A binder for this site on an ABM domain-containing protein faced two chemical demands. It had to cover the aromatic and aliphatic side chains of a largely helical surface, and it had to accommodate the charged groups around them, which are costly to strip of water without a polar partner.

Target sequence: MIMRIFQVVTRPGKEEEFAEFFHTIAIPLLRRTEGIVEVLPGAARPESPREFSVVMVWRDLASLKAFADEDYTRPHVDPAEEDLVESRLIRHYELVEGGIIRR

Starting nanobody (VHH) sequence: DVQLVESGGGLVQAGGSLRLSCAASGFTFSEYDMYWGRQAPGKGREWVSGINSDDGRAAYASSVKGRFTISRDNAKNTLYLQMNNLKPEDTALYYCARVDQPGLALGGKPIYHWGQGTQVTVSS

Predicted starting complex, target first:
């Protein structure tokens, strides 16, 4: 399974607008996206108020590509997003199982 | 044959109100998140508001929050935008969209179906 880490730094003054979109639109979409096994969304903390992240676990590469395109390592840029986002980070890893604590 | 037809635009004085409608057909309206966007002359398209399909929660651009209200009527396959306290900078062509996948879906490929738009002009 593929672990995908997505991180955003918002433009100054756009934190609340991005947070509202994140909670209202992005998280519900990820919960219903085919091929996602696990989602750990991270909203900004006071020490890094413009930073948001999501750790995603994808079942397979085909489902990740259906979500992100064939060039899944490059972020897509929507013109509407350019007003909200200063920078993005995307990283992929092979998931190493056995370290997750589930109760 | 996804179809989205916006209406309710027009000329209004600053401080006035308008209600936009978006009639949807050709798909199961209640299953999709919906957006309003706008485009002023000589500028790129700007996201205005979104409403999710799960529980009807809404999000707004900071420039319109507190003045605009997005809503949906799933029984009538219609999306609405109530616009209050309009300002000259709100002058734009307003579009609704069916959202298959937003670009802010954490690096996902944006997939939208936009309507043709309705003009809103706010005079000072």
């Amino acid at each position: 399974m593929i672990m995908r880490i997505f991180q955003v730094v918002t433009r100054p003054g756009k934190e609340e607008e991005f947070a509202e979109f994140f909670h209202t639109i992005a998280i519900p979409l990820l919960r219903r996206t085919e091929g996602i096994v696990e989602v750990l969304p991270g909203a900004a903390r006071p020490e890094s108020p413009r930073e948001f992240s999501v750790v995603m676990v994808w079942r397979d590469l085909a489902s990740l590509k259906a979500f992100a395109d064939e060039d899944y390592t490059r972020p897509h840029v929507d013109p509407a997003e350019e007003d909200l986002v200063e920078s993005r980070l995307i990283r992929h890893y092979e998931l190493v199982e056995g370290g997750i604590i589930r109760r | 044959d996804v179809q989205l037809v916006e209406s309710g635009g027009g000329l209004v004085q600053a401080g006035g109100s308008l209600r936009l409608s978006c009639a949807a057909s050709g798909f199961t309206f209640s299953e999709y998140d919906m957006y309003w966007g706008r485009q002023a002359p000589g500028k790129g398209r700007e996201w205005v508001s979104g409403i999710n399909s799960d529980d009807g929660r809404a999000a707004y651009a900071s420039s319109v929050k507190g003045r605009f209200t997005i809503s949906r009527d799933n029984a009538k396959n219609t999306l609405y935008l109530q616009m209050n306290n309009l300002k000259p900078e709100d002058t734009a062509l307003y579009y609704c969209a069916r959202v298959d996948q937003p670009g802010l879906a954490l690096g996902g490929k944006p997939i939208y179906h936009w309507g043709q738009g309705t003009q809103v002009t706010v005079s000072s």

All structures and outcomes described here came from computation, and none was measured experimentally. Residues are numbered sequentially along each chain, without an antibody numbering scheme. Each round made replacements in the parent, the best nanobody up to that point, and they were discarded unless stated otherwise.

## Round 1: L106F+G108S

The CDR3 replacements L106F+G108S were predicted to weaken binding. In the parent, Leu106 rested against target Leu30, while Gly108 grazed target Phe67, Ala68 and His76. The variant could not be placed reliably on the target. Both replacements added bulk, so crowding was plausible, but neither could be singled out.

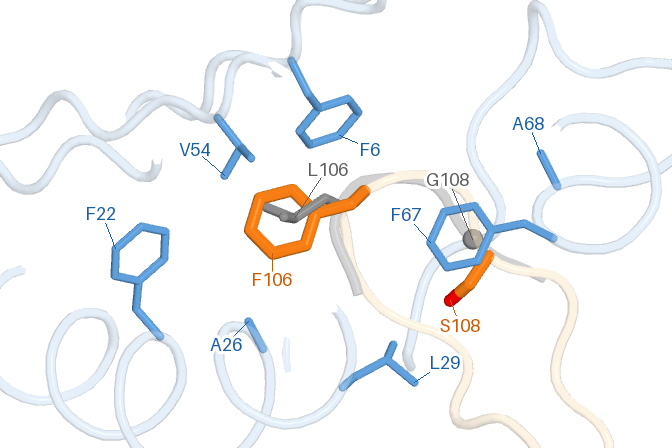
L106F+G108S near target Phe6, Phe22 and Phe67, with old side chains in gray, new ones in orange and target residues in blue. The close-ups each come from a single predicted structure, whose polar contacts are dashed; the description keeps to bonds found in a majority of the models.

## Round 2: L106W

With L106W alone, predicted affinity decreased. No dependable model showed what became of the contact with target Leu30, but the rigid indole was probably too large for the space that leucine had occupied.

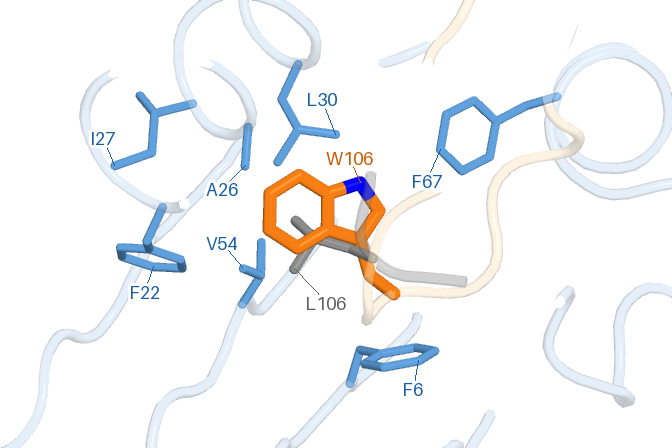
L106W among target Phe22, Ala26, Leu30 and Phe67.

## Round 3: Q101L+L106M

Q101L+L106M, both in CDR3, was predicted to be neutral. Leu101 still lay against target Phe67 but lacked glutamine's hydrogen bond to that residue's backbone. The flexible Met106 reached target Ala26, Leu29 and Phe67 as well as Leu30, and this wider packing may have offset the lost bond.

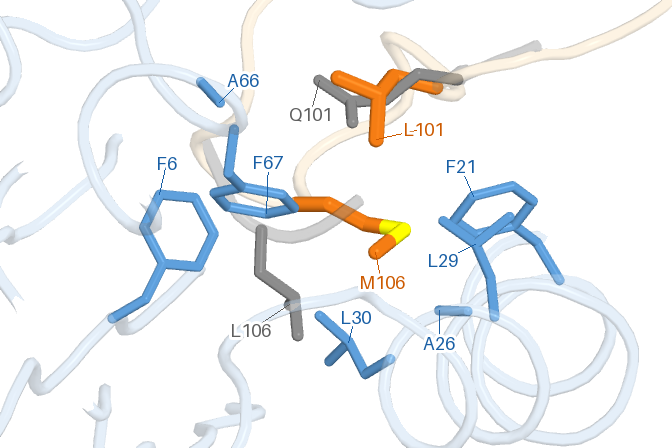
Q101L+L106M with target Ala26, Leu29, Leu30 and Phe67.

## Round 4: G107A

G107A in CDR3 was expected to reduce affinity. The backbone hydrogen bond to target Arg4 survived, the new methyl group met target Phe6 and Ile90, and binder Leu106 gained contact with target Leu29. These contacts did not explain the decline; the loop may have needed glycine's conformational freedom.

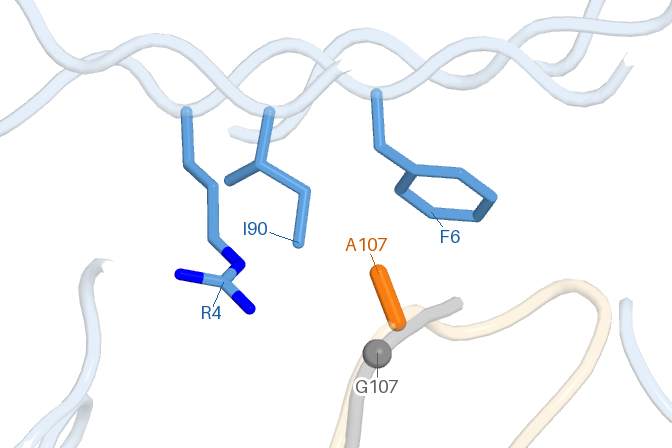
G107A beside target Arg4, Phe6 and Ile90.

## Round 5: A59R+L104E

A59R+L104E, in CDR2 and CDR3 respectively, scored far below the parent. Ala59 had sat against target Glu20 and Thr24, and Leu104 against target Phe18, Phe21 and Glu81. The variant's binding geometry was uncertain. Burying a carboxylate among aromatic rings and beside another acid would be costly, although the bulky arginine could also have contributed.

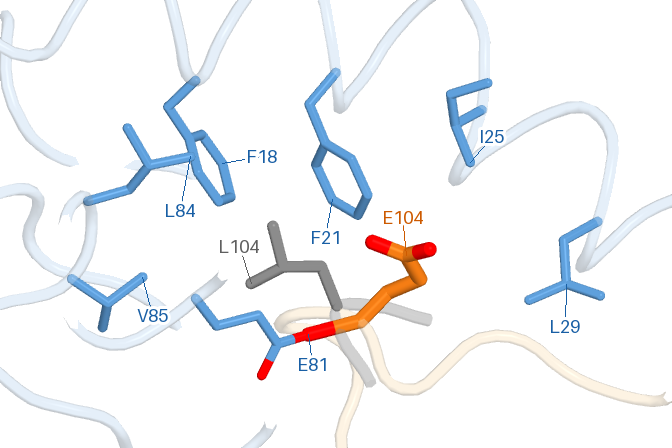
L104E near target Phe18, Phe21 and Glu81.

## Round 6: Y35I+G108L

Y35I+G108L was predicted to be deleterious. Tyr35 in CDR1 had only brushed target Phe21 and Ile25, and Gly108 had been similarly marginal near target Phe67. No trustworthy complex emerged. As in round 1, position 108 may have lacked room for a side chain, but neither round isolated it.

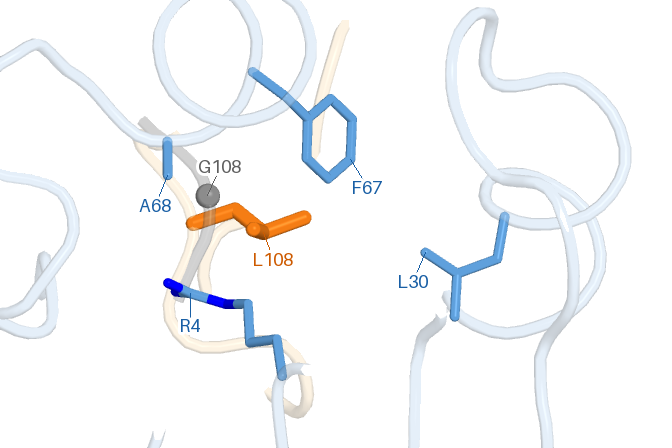
G108L near target Arg4, Leu30, Phe67 and Ala68.

## Round 7: N52M+R57T

Predicted affinity decreased sharply with N52M+R57T in CDR2. Asn52 had formed a hydrogen bond to the backbone of target Thr24, and Arg57 had leaned on the same residue. Methionine cannot reproduce an amide's hydrogen bonding, which offered one explanation, though there was no reliable structure to support it.

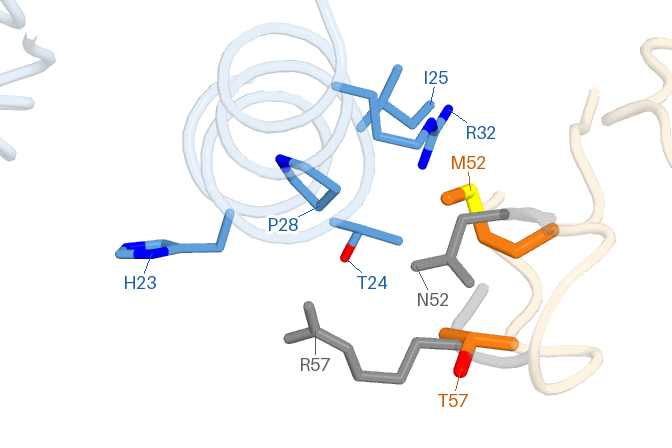
N52M+R57T beside target Thr24, Pro28 and Arg32.

## Round 8: Y35D+K109N

Y35D+K109N was predicted to weaken binding greatly. Lys109 in CDR3 had made a salt bridge with target Asp69, contact with target His76 and a main-chain hydrogen bond with target Phe67. The variant gave no convincing bound arrangement. Losing the positive charge, placing an acid near target Phe21, or both could have been responsible.

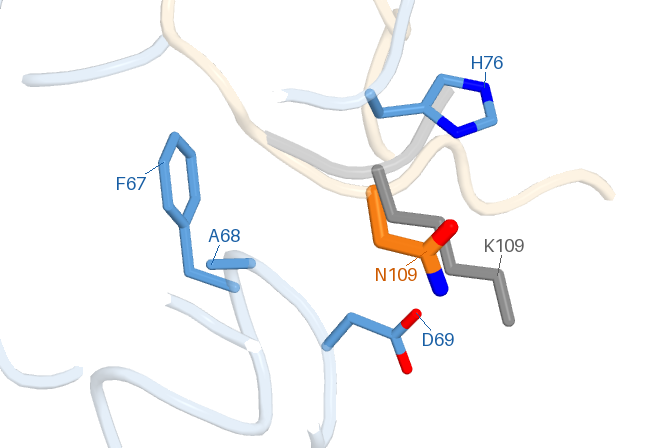
K109N with target Phe67, Asp69 and His76.

## Round 9: P102V

P102V in CDR3 was expected to enhance affinity. Valine kept proline's contacts with target Phe21 and Leu29 and added target Ala26, while binder Ala105 gained contact with target Phe22. The branched side chain, or release from proline's ring constraint, apparently improved the fit against the helical surface. This variant became the parent.

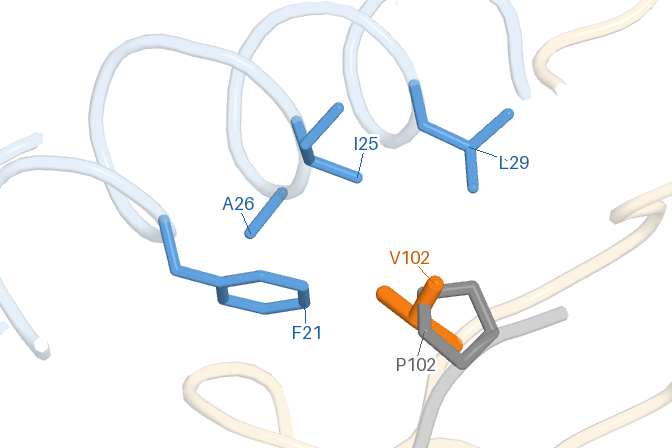
P102V against target Phe21, Ala26 and Leu29.

## Round 10: Q101T

Q101T scored below the parent. The shorter threonine lost the hydrogen bond to the backbone of target Phe67 and scarcely reached that residue, while binder Val102 lost contact with target Ala26. These losses seemingly outweighed a regained salt bridge between binder Lys109 and target Asp69.

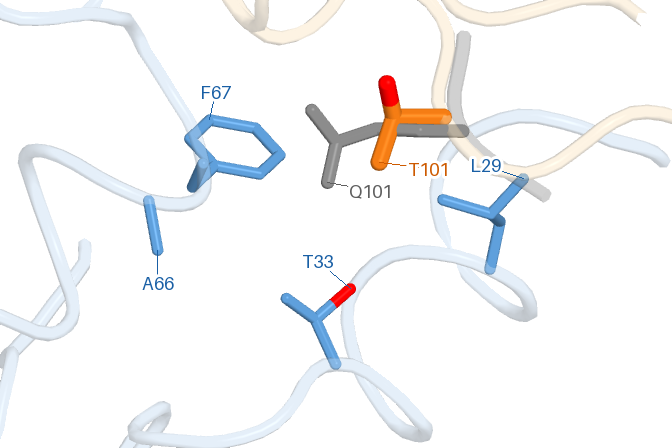
Q101T near target Leu29, Thr33 and Phe67.

## Round 11: L104I+I111R

L104I+I111R in CDR3 left predicted affinity essentially unchanged. Ile104 exchanged contact with target Phe18 for target Leu84 and Val85. Arg111 formed a hydrogen bond to the backbone of target Ala66, where isoleucine had made no lasting contact. Binder Lys109 regained its salt bridge, but Val102 lost target Leu29, so gains and losses may have balanced.

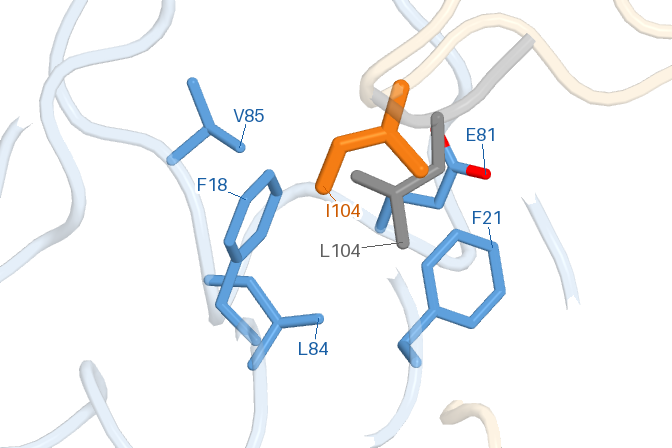
L104I among target Phe18, Phe21, Leu84 and Val85.

## Round 12: D100I+L104I

The CDR3 pair D100I+L104I scored about level with the parent. Position 100 only skimmed target Leu29 with either side chain, so the added hydrophobic surface probably had little to cover. Ile104 lost target Phe18, and binder Tyr112 gained a hydrogen bond to target Asp78.

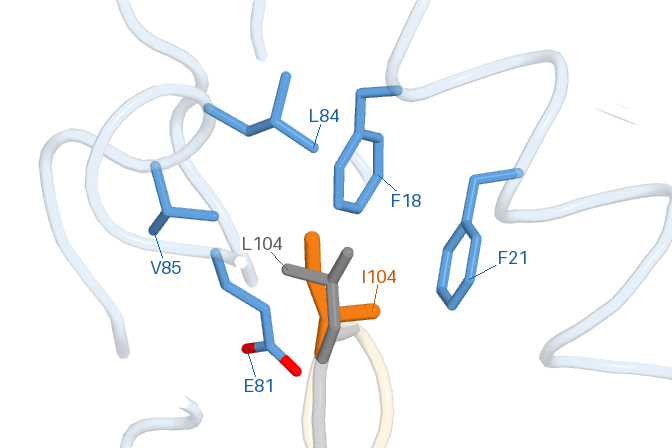
L104I with target Phe18, Phe21 and Glu81.

## Round 13: L104I

L104I by itself was predicted to be neutral. Isoleucine lost target Phe18 but retained target Phe21 and its own backbone hydrogen bond to target Glu81. Binder Pro110 and Tyr112 picked up contacts with target Asp78. The two isomers appeared interchangeable in this parent.

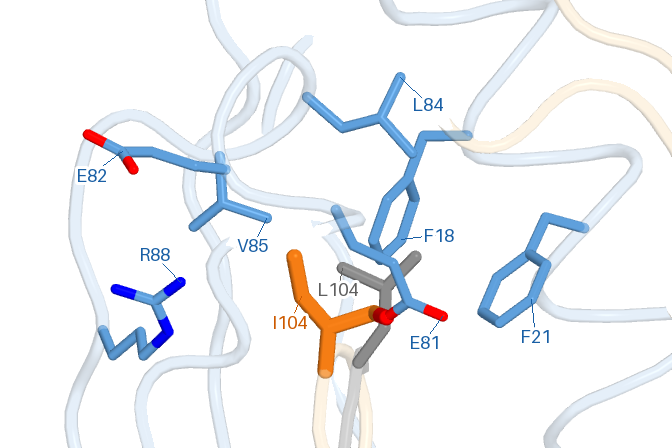
L104I beside target Phe21, Glu81, Leu84 and Val85.

## Round 14: L104I+L106V

With L104I+L106V, predicted affinity increased. Val106 preserved the contacts that leucine made in this parent, with target Ala26, Leu30 and Phe67. Ile104 held target Phe18, Phe21 and Glu81 while adding Leu84 and Val85. Because L104I alone had been neutral, valine evidently mattered, either independently or by letting isoleucine settle more fully. Both replacements were carried forward.

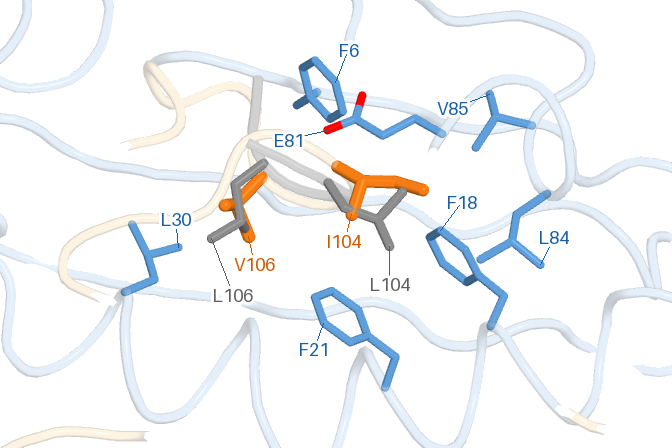
L104I+L106V among target Phe18, Phe21, Leu30, Leu84 and Val85.

## Round 15: G103E+A105V

G103E+A105V in CDR3 was predicted to be strongly deleterious. Gly103 had hardly touched the target, whereas Glu103 formed a salt bridge with target Arg88 but approached the like charge of target Glu81. Val105 added target Ala26 to alanine's contacts with Phe18 and Phe22, while binder Val102 lost target Phe21, Ala26 and Leu29. Repulsion, displacement of the loop or both probably outweighed the new contacts.

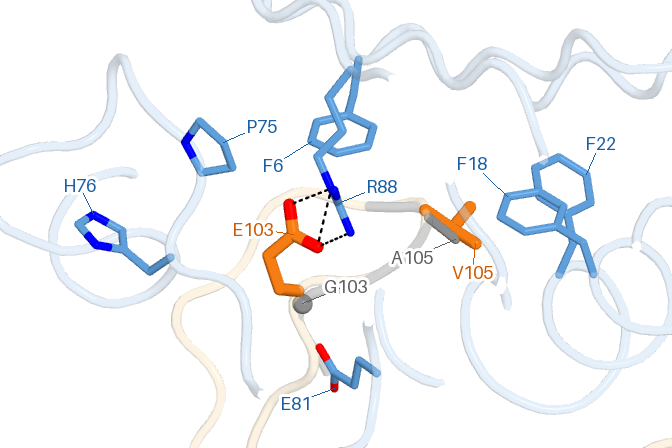
G103E+A105V near target Phe18, Phe22, Glu81 and Arg88.

## Round 16: R57S+Q101T

R57S+Q101T was predicted to strengthen binding, and both replacements entered the parent. Ser57 retained little of arginine's contact with target Thr24, and Thr101 lay against target Phe67 without glutamine's hydrogen bond. Binder Tyr35 and Val102 also lost target Ile25 and Leu29, respectively, so the contacts did not account for the gain. Since Q101T had scored below an earlier parent, the difference could have come from R57S or from the altered CDR3 surroundings.

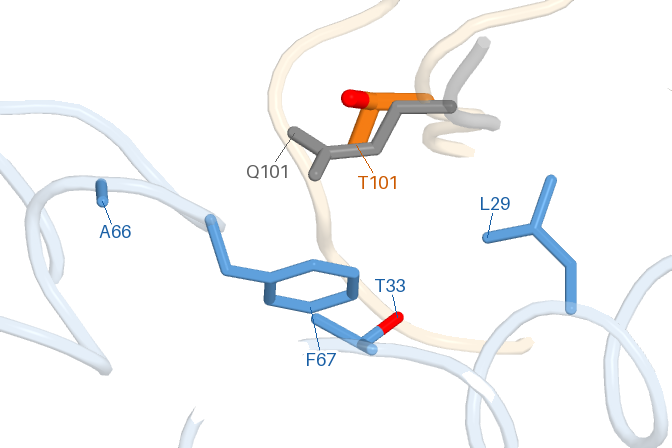
Q101T beside target Leu29, Ala66 and Phe67.

## Round 17: Y35L+K109I

Y35L+K109I was expected to reduce affinity. Leu35 largely gave up tyrosine's packing against target Phe21. Ile109 kept the main-chain hydrogen bond with target Phe67 but lost the salt bridge to target Asp69 and contact with target His76. New contacts from framework Trp47 and Lys65 to target Glu17 and Glu20 apparently did not compensate.

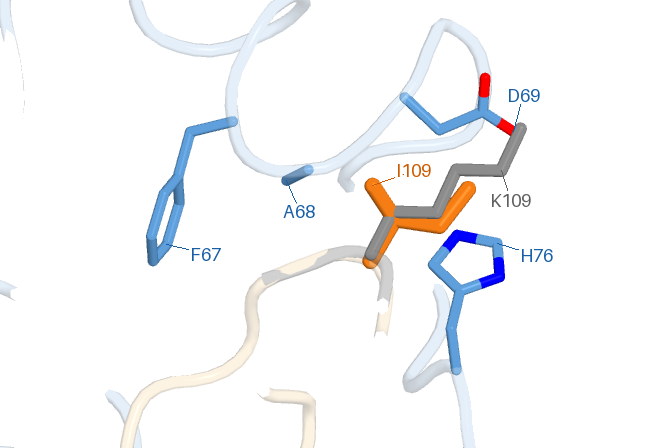
K109I with target Phe67, Ala68, Asp69 and His76.

## The resulting design

The best design came from round 16 and carried R57S+Q101T+P102V+L104I+L106V. It scored far above the starting nanobody, and its interface was modelled with confidence.

Final sequence: DVQLVESGGGLVQAGGSLRLSCAASGFTFSEYDMYWGRQAPGKGREWVSGINSDDGSAAYASSVKGRFTISRDNAKNTLYLQMNNLKPEDTALYYCARVDTVGIAVGGKPIYHWGQGTQVTVSS

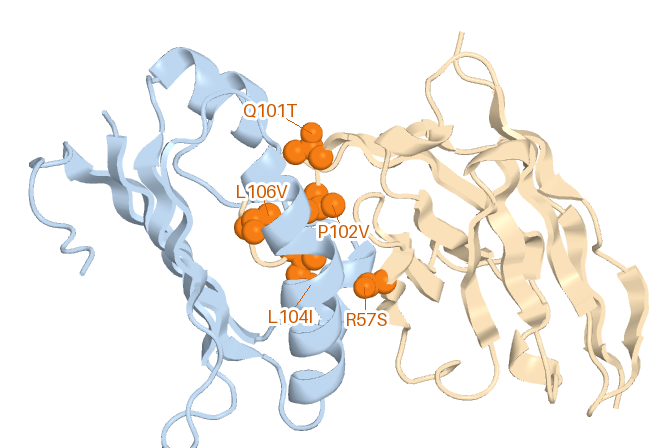
The whole final complex, with the target in pale blue, the binder in pale orange and side chains that differ from the start as orange spheres.

The predictions favored compact aliphatic side chains in CDR3 at the hydrophobic center. Val102 lay against target Phe21 and Ala26, Ile104 among target Phe18, Phe21, Leu84 and Val85, and Val106 against target Ala26, Leu30 and Phe67. Glycine was preferred to alanine at binder position 107, while Thr101 was favored only alongside Ser57 in the remodelled binder.

Around this center, the favored design kept complementary polar groups. Binder Lys109 paired with target Asp69, and Asn52 bonded to the backbone of target Thr24. Salt bridges from binder Asp33 and Asp54 to target Arg32, and from Lys65 to target Glu20, persisted but were never tested.

The predictions argued against large aromatic residues at binder position 106. On the less certain evidence of paired replacements, they also disfavored acids at 103 or 104 near target Glu81, a side chain at 108, and the loss of Tyr35, Asn52 or Lys109.